The target was 2-oxo-4-hydroxy-4-carboxy-5-ureidoimidazoline decarboxylase from Actinomycetota: MRELPRELSADELAPLFSGRTRLVDELAARDNPLVIAEEVALALPEEDRFAALAAHPRIGERSPEQHGGDTDVLAELARLNEEYERRFGFAFVVFVDGRPREKLLPVLRERLGRTRDQELETGLRELCRIARSRWTRTT

The starting antibody Fv, its heavy (H:) and light (L:) chains each numbered sequentially, was: VH: DVHLQESGPGLVKPSQSLSLTCYVTGYKISYRFISTWIRQFPGNKLEWMGYIIGVDLINYNPSLKNRISITRDTSKNQFFLKLNSVTAEDTASYYCAASFVKNGYPKQYWGQGTTLTVSS VL: QIVLTQSPAIMSASPGEKVTLTCSASSTVRSSYLYWYQQKPGSSPKLWIYSSSYLASGVPARFSGSGSGTSYSLTISSLEAEDGASYFCHQNTYNSKTFGGGTKLEIK

Here is the predicted structure of the unmutated complex.
Amino acid sequence: MRELPRELSADELAPLFSGRTRLVDELAARDNPLVIAEEVALALPEEDRFAALAAHPRIGERSPEQHGGDTDVLAELARLNEEYERRFGFAFVVFVDGRPREKLLPVLRERLGRTRDQELETGLRELCRIARSRWTRTT
Amino acid sequence: DVHLQESGPGLVKPSQSLSLTCYVTGYKISYRFISTWIRQFPGNKLEWMGYIIGVDLINYNPSLKNRISITRDTSKNQFFLKLNSVTAEDTASYYCAASFVKNGYPKQYWGQGTTLTVSS
Amino acid sequence: QIVLTQSPAIMSASPGEKVTLTCSASSTVRSSYLYWYQQKPGSSPKLWIYSSSYLASGVPARFSGSGSGTSYSLTISSLEAEDGASYFCHQNTYNSKTFGGGTKLEIK
Repeated sequence: MRELPRELSADELAPLFSGRTRLVDELAARDNPLVIAEEVALALPEEDRFAALAAHPRIGERSPEQHGGDTDVLAELARLNEEYERRFGFAFVVFVDGRPREKLLPVLRERLGRTRDQELETGLRELCRIARSRWTRTT
Repeated sequence: DVHLQESGPGLVKPSQSLSLTCYVTGYKISYRFISTWIRQFPGNKLEWMGYIIGVDLINYNPSLKNRISITRDTSKNQFFLKLNSVTAEDTASYYCAASFVKNGYPKQYWGQGTTLTVSS
Repeated sequence: QIVLTQSPAIMSASPGEKVTLTCSASSTVRSSYLYWYQQKPGSSPKLWIYSSSYLASGVPARFSGSGSGTSYSLTISSLEAEDGASYFCHQNTYNSKTFGGGTKLEIK
């Protein structure tokens, strides 16, 4: 696993954060961007915090795999993701950390019960954890 | 291709309200879509008026507070501007614009603009 | 409210010349919040440079942006006839979103 770098360009940061957003441009101007990512993200204006989450792809894409459990889990994740986005106006962002999809269902249900401000913060923290993981696992 | 087109009355009397519609084609309005109104006065000065993003995150130019309303109807793929208590100083070309990240890069689209005259 | 000043209002230059347009802010603007727009007569503005130095999609490489703090510029390294337009700087901070008055670049 790679160590966190002292410097990253905007072009190097963009794939870690799923697109070229204000967060990425702000981080490119800083030393140790992946270490301080949450601090920078949470200090952004609200519109830029929304945009950072809006760039992130949905979790739990439908798969042509097994009948039954996997199909039921994917369908429920898709339904809950749609409800999450309708309620909060940004994507559900979670650092999966190797967990199987069925373990994400209770996480998504619990987070649906939170306030928009809570989820904006949680989502940004998760986005930054994902970015660090993407970096450390790149070969 | 994403296309935006403004539509409105062209002429409004002082003290009345103006209402404009932005018709969007080639892309479905979603929470990722920043829906913005800008106007350009005679003499070419540009003024940002406000936007709507997400479900209900709205930000207005403070100089227009208490007079402006921006709304959106995703089922019609449209967004709207209402400006109350207009005066001759509101005479301008009005643009709708949209912003979002596409293929990892920021994209911004503008309508062609519609001229609105406030005159008695 | 942050005031952006662009002077002169009208500038003339010939094809092949290097042209620099300036934008001065009344207070510090973070470079990631500074934008440039190009507008041709009869058309709407187009995003040209975002975050002070990054070219929008389709913008020719002869354009560049630079600056920080209160002083920003747009440079055209070798002017082409198609570059005649009005250019506006814009700052897009949460509590203040303003445009400069523009510079009209005329081709001799």

Every structure and binding effect described here was predicted by computation, and none was measured.

The first design, H:G54P + H:Y105V + L:Y50R, was predicted to leave binding about unchanged, so the starting antibody remained our reference. In the framework, L:Arg50 gained a salt bridge to target Asp25 but put a positive charge beside target Arg20. H:Pro54 rested against target Phe50 and Gly89, while H:Val105 made no lasting contact. Gains and losses may have cancelled.

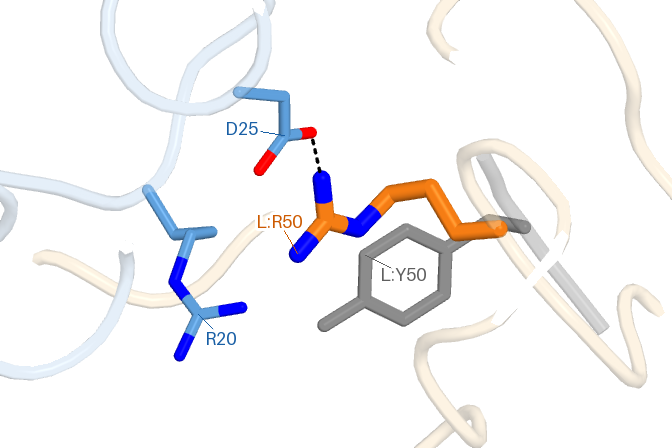
L:Y50R near target Arg20 and Asp25, with the old side chain gray, the new one orange and target residues blue. In every panel, a dashed line is a polar contact in that particular model; only those that persist from model to model count as bonds in the text.

H:L57W + H:G104R + L:Y54R was predicted to destabilize the complex greatly. H:Trp57 reached target Arg116 and Leu120, but the antibody shifted. H:Arg104 lost the glycine's backbone hydrogen bond to target Arg20, and L:Arg54 lost the tyrosine's packing there. Repulsion between arginines plausibly contributed, although no substitution was tested alone.

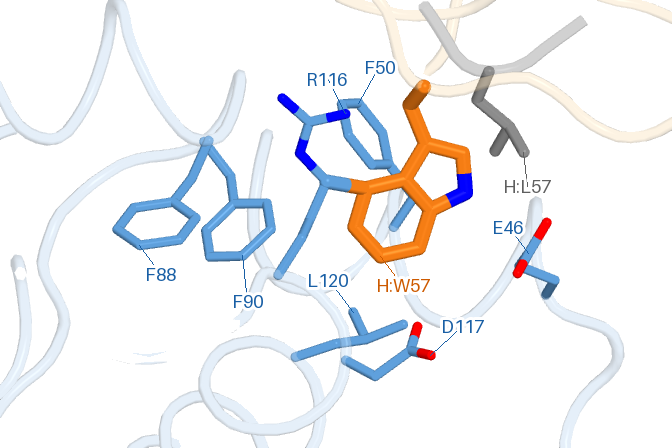
H:L57W among target residues including Glu46, Phe50, Arg116 and Leu120.

L:Y35F was computed to be unfavorable. This CDR-L1 tyrosine had hydrogen-bonded to target Arg22, whereas phenylalanine only lay against it. Since just a hydroxyl was removed, that bond seemed worth more than the packing that replaced it.

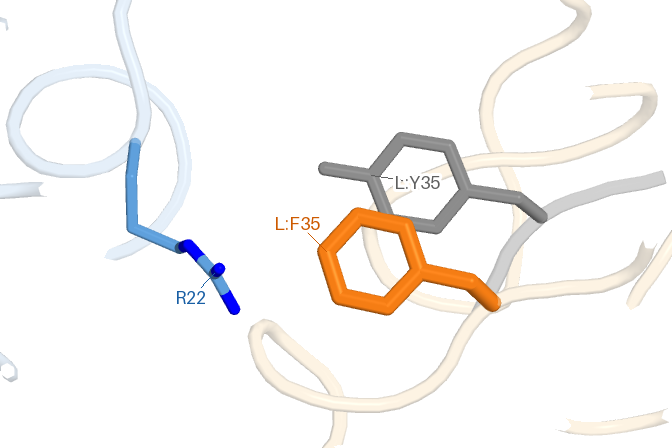
L:Y35F beside target Arg22.

With L:S51N, binding was predicted to diminish sharply. The CDR-L2 serine had both packed against and hydrogen-bonded to target Asp25, and asparagine kept only the bond. A backbone hydrogen bond to target Arg22 also moved from L:Ser32 to L:Asn92, suggesting that the larger side chain disturbed a close fit.

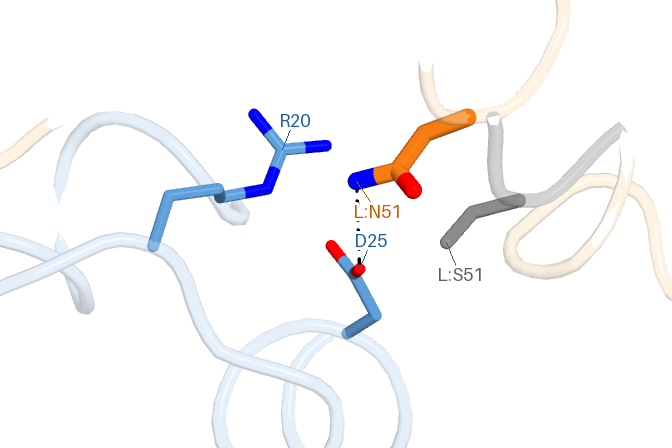
L:S51N near target Arg20 and Asp25.

H:G54T, in CDR-H2, was predicted to destabilize the complex. Glycine had only grazed target Phe50 and Gly89, and threonine settled against Gly89. These contacts did not explain the loss.

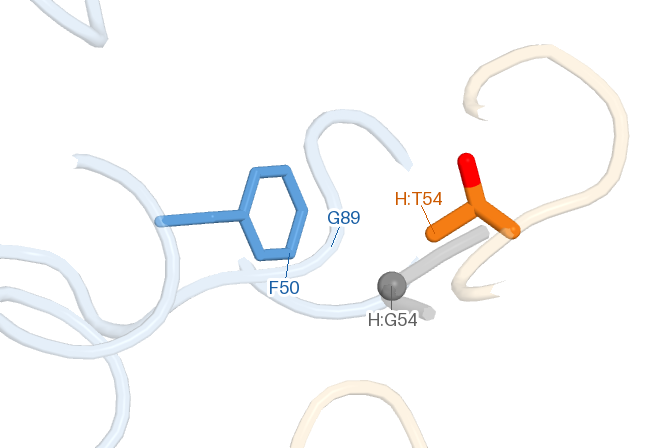
H:G54T with target Phe50 and Gly89.

H:V101Y was computed to be roughly neutral and was not kept. Where the CDR-H3 valine had just brushed the surface, tyrosine lay against target Arg20, Thr21 and Ala55. However, H:Pro106 lost its packing on target Arg20, so the larger ring may simply have traded one interaction for another.

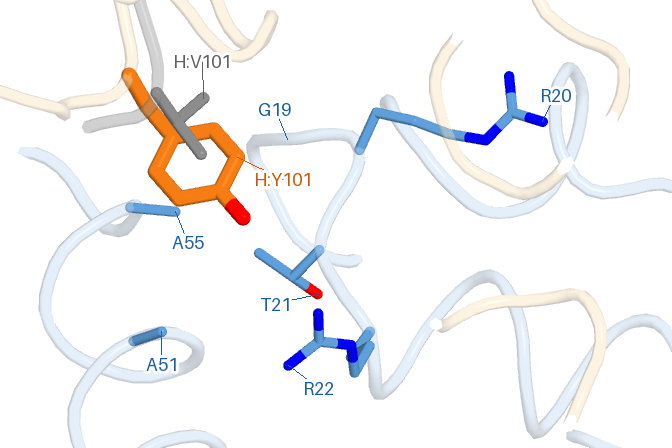
H:V101Y among target residues including Arg20, Thr21 and Ala55.

H:P106K + L:R30L + L:S32T was computed to be strongly unfavorable. No reliable binding arrangement emerged, leaving only the old contacts as clues. H:Pro106 had rested on target Arg20, L:Arg30 had formed a salt bridge with target Glu26, and L:Ser32 had hydrogen-bonded to target Arg22 and Glu26. Removing the salt bridge or bringing lysine near an arginine could each have hurt.

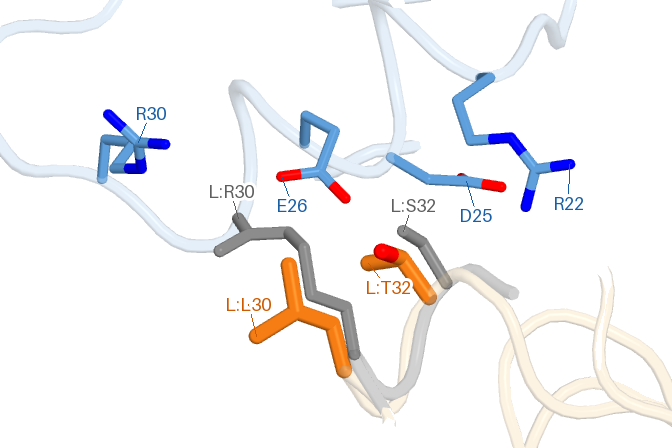
L:S32T + L:R30L laid onto the earlier pose, with target Arg22, Asp25, Glu26 and Arg30.

L:S51W was predicted to diminish binding severely, and the antibody could not be placed with confidence. Together with the asparagine result, this suggested that the space beside target Asp25 suited a small hydrogen-bonding side chain and had little room for more.

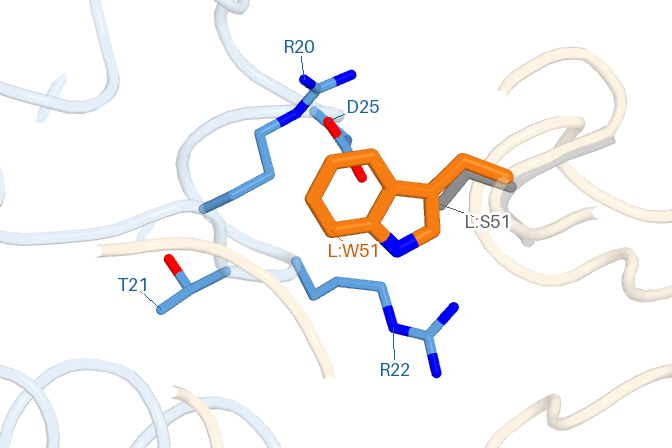
L:S51W laid onto the earlier pose, with target Arg20, Thr21, Arg22 and Asp25.

H:R32K + L:Y33R + L:Y94R was predicted to destabilize the complex greatly, again leaving its geometry uncertain. H:Arg32 had hydrogen-bonded to the backbone of target Ala54 and His56, an arrangement that lysine might struggle to reproduce. Both tyrosines had covered target Pro45, and L:Tyr33 had also touched target Arg22, an unpromising neighbor for another arginine.

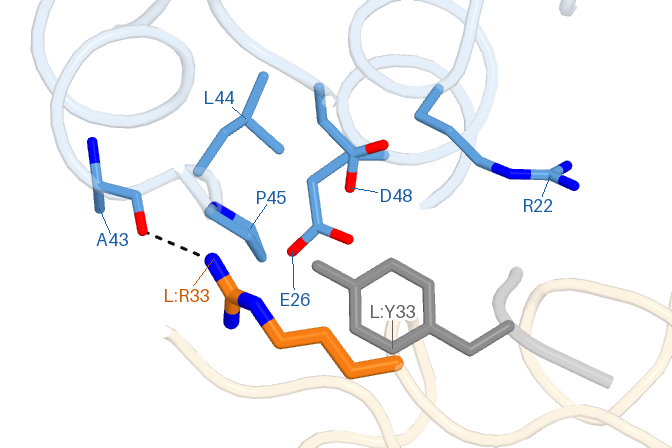
L:Y33R among target residues including Arg22, Glu26, Pro45 and Asp48.

H:Y31F + L:Y54F + L:Y94S was predicted to boost binding greatly and became the reference. In CDR-H1, H:Phe31 gave up a hydrogen bond to target Glu85 but kept its packing on target Ala54, Glu85, Gly89 and Phe90, and added Ala91. L:Phe54 stayed on target Arg20, and L:Ser94 on target Pro45. Elsewhere, H:Val55 reached target Arg86. A plain aromatic ring may have suited the largely nonpolar patch around target Phe90, but the credit belonged to the three substitutions jointly.

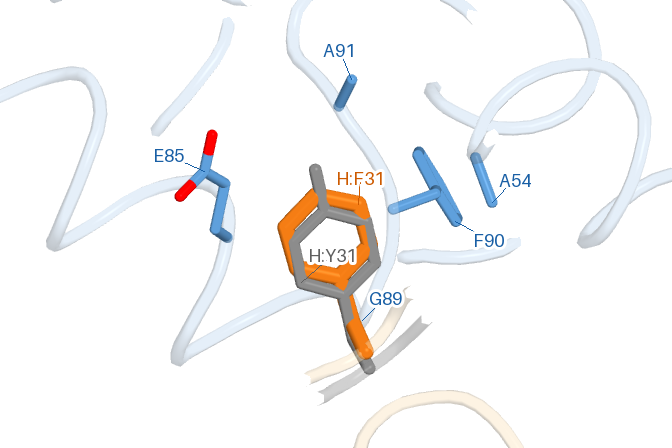
H:Y31F with target Ala54, Glu85, Gly89, Phe90 and Ala91.

Against this reference, H:P106D + L:Y50H + L:F54L was computed to be highly unfavorable. All three original residues had pressed against target Arg20, yet none of their replacements held a steady contact. The antibody shifted, and L:Ser51 lost its hydrogen bond to target Asp25. Even aspartate found no salt bridge, suggesting that this arginine was better held by surrounding rings.

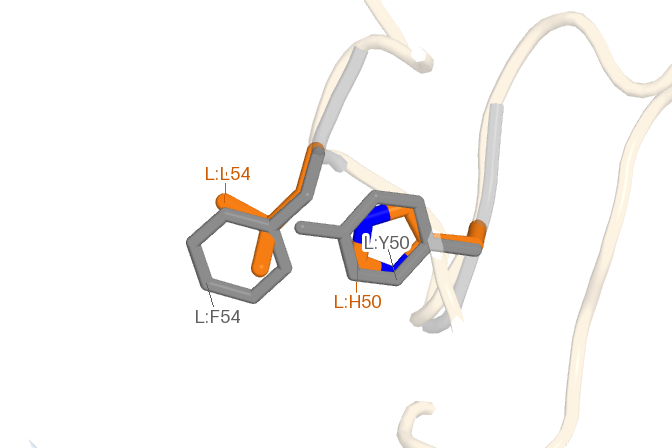
L:F54L + L:Y50H, with the old binder laid onto the new pose and no target residue close enough to draw.

H:I53F was predicted to stabilize the complex and was carried forward. The CDR-H2 isoleucine had only skimmed the target, whereas phenylalanine packed against target Phe50, Ala51 and Ala54. Farther away, H:Tyr105 settled onto target Arg20 and L:Phe54 reached target Ala10. Here a single substitution earned the gain, probably by covering a hydrophobic helix face more fully.

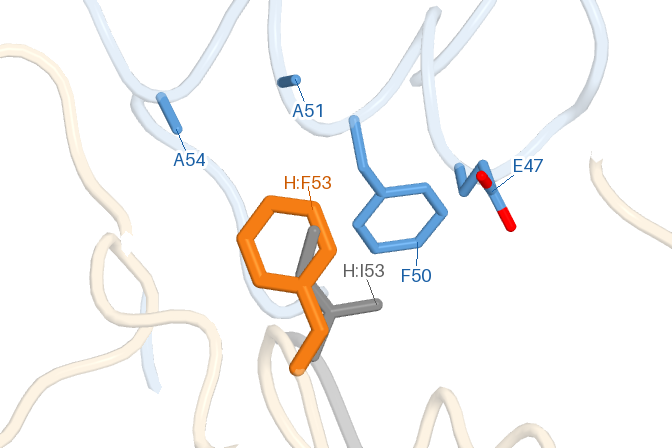
H:I53F with target Glu47, Phe50, Ala51 and Ala54.

For H:K107R + L:R30S + L:N92S, predicted binding hardly moved, and the reference stood. L:Ser30 replaced the salt bridge to target Glu26 with a hydrogen bond, hinting that a neutral polar partner could suffice. H:Arg107 had no persistent contact, and L:Ser92, like the asparagine before it, only grazed target Arg22 and Glu47.

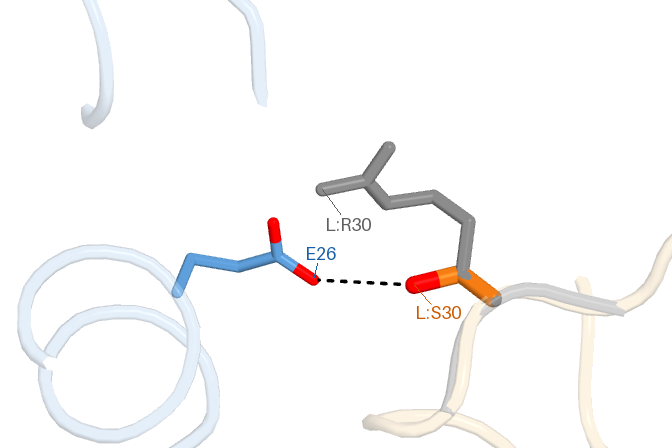
L:R30S beside target Glu26.

H:F53Y + L:R30Y + L:Y33T was predicted to diminish binding sharply. In a shifted pose, H:Tyr53 kept target Phe50 but lost Ala51 and Ala54, perhaps because its hydroxyl fitted that nonpolar surface poorly. L:Thr33 lost the tyrosine's packing on target Arg22 and its hydrogen bond to target Asp48. L:Tyr30 engaged target Arg22 and Glu26, evidently without making up the difference.

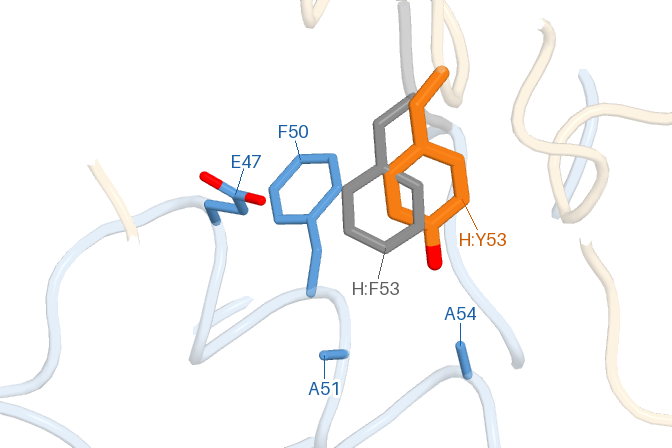
H:F53Y with target Glu47, Phe50, Ala51 and Ala54.

H:F33L + H:I34K + L:N92S was computed to be favorable and became the reference. In CDR-H1, H:Lys34 formed a salt bridge with target Glu47, where isoleucine had made no lasting contact. H:Leu33 did not engage the target, and L:Ser92 only brushed target Arg22. The new charge pair was the likeliest explanation, although it was never tested alone.

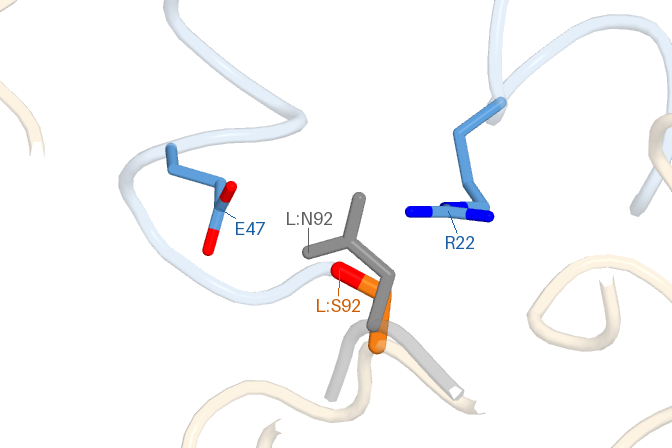
L:N92S near target Arg22 and Glu47.

That design was the best overall and was predicted to bind far better than the starting antibody. It carried H:Y31F + H:F33L + H:I34K + H:I53F + L:Y54F + L:N92S + L:Y94S, giving this sequence: VH: DVHLQESGPGLVKPSQSLSLTCYVTGYKISFRLKSTWIRQFPGNKLEWMGYIFGVDLINYNPSLKNRISITRDTSKNQFFLKLNSVTAEDTASYYCAASFVKNGYPKQYWGQGTTLTVSS VL: QIVLTQSPAIMSASPGEKVTLTCSASSTVRSSYLYWYQQKPGSSPKLWIYSSSFLASGVPARFSGSGSGTSYSLTISSLEAEDGASYFCHQSTSNSKTFGGGTKLEIK

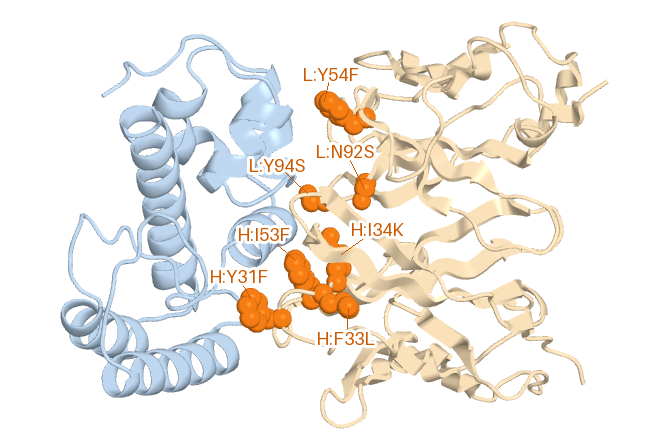
The whole final complex, with the target pale blue, the binder pale orange and side chains that differ from the start as orange spheres.

So what did this target want from a binder? On the heavy chain, the predictions favored nonpolar rings, with H:Phe53 on target Phe50, Ala51 and Ala54 and, as part of a combined change, H:Phe31 beside target Phe90. The favored design also kept H:Arg32 bonded to the target backbone and surrounded target Glu47 with H:Lys34, H:Tyr51 and L:Lys97.

Around target Arg20, the predictions favored packing from H:Tyr105, H:Pro106, L:Tyr50 and L:Phe54, plus the backbone hydrogen bond from H:Gly104. Target Arg22 was best served by the ring of L:Tyr33 and the hydroxyl of L:Tyr35, target Asp25 by the small L:Ser51, and target Glu26 by polar partners at L:30 and L:32.

The clearest things to avoid, each computed to be unfavorable alone, were enlarging L:Ser51, removing the hydroxyl of L:Tyr35 and replacing H:Gly54 with threonine. Less directly, combined substitutions argued against stripping the rings from around target Arg20, crowding it with positive charges or replacing L:Tyr33.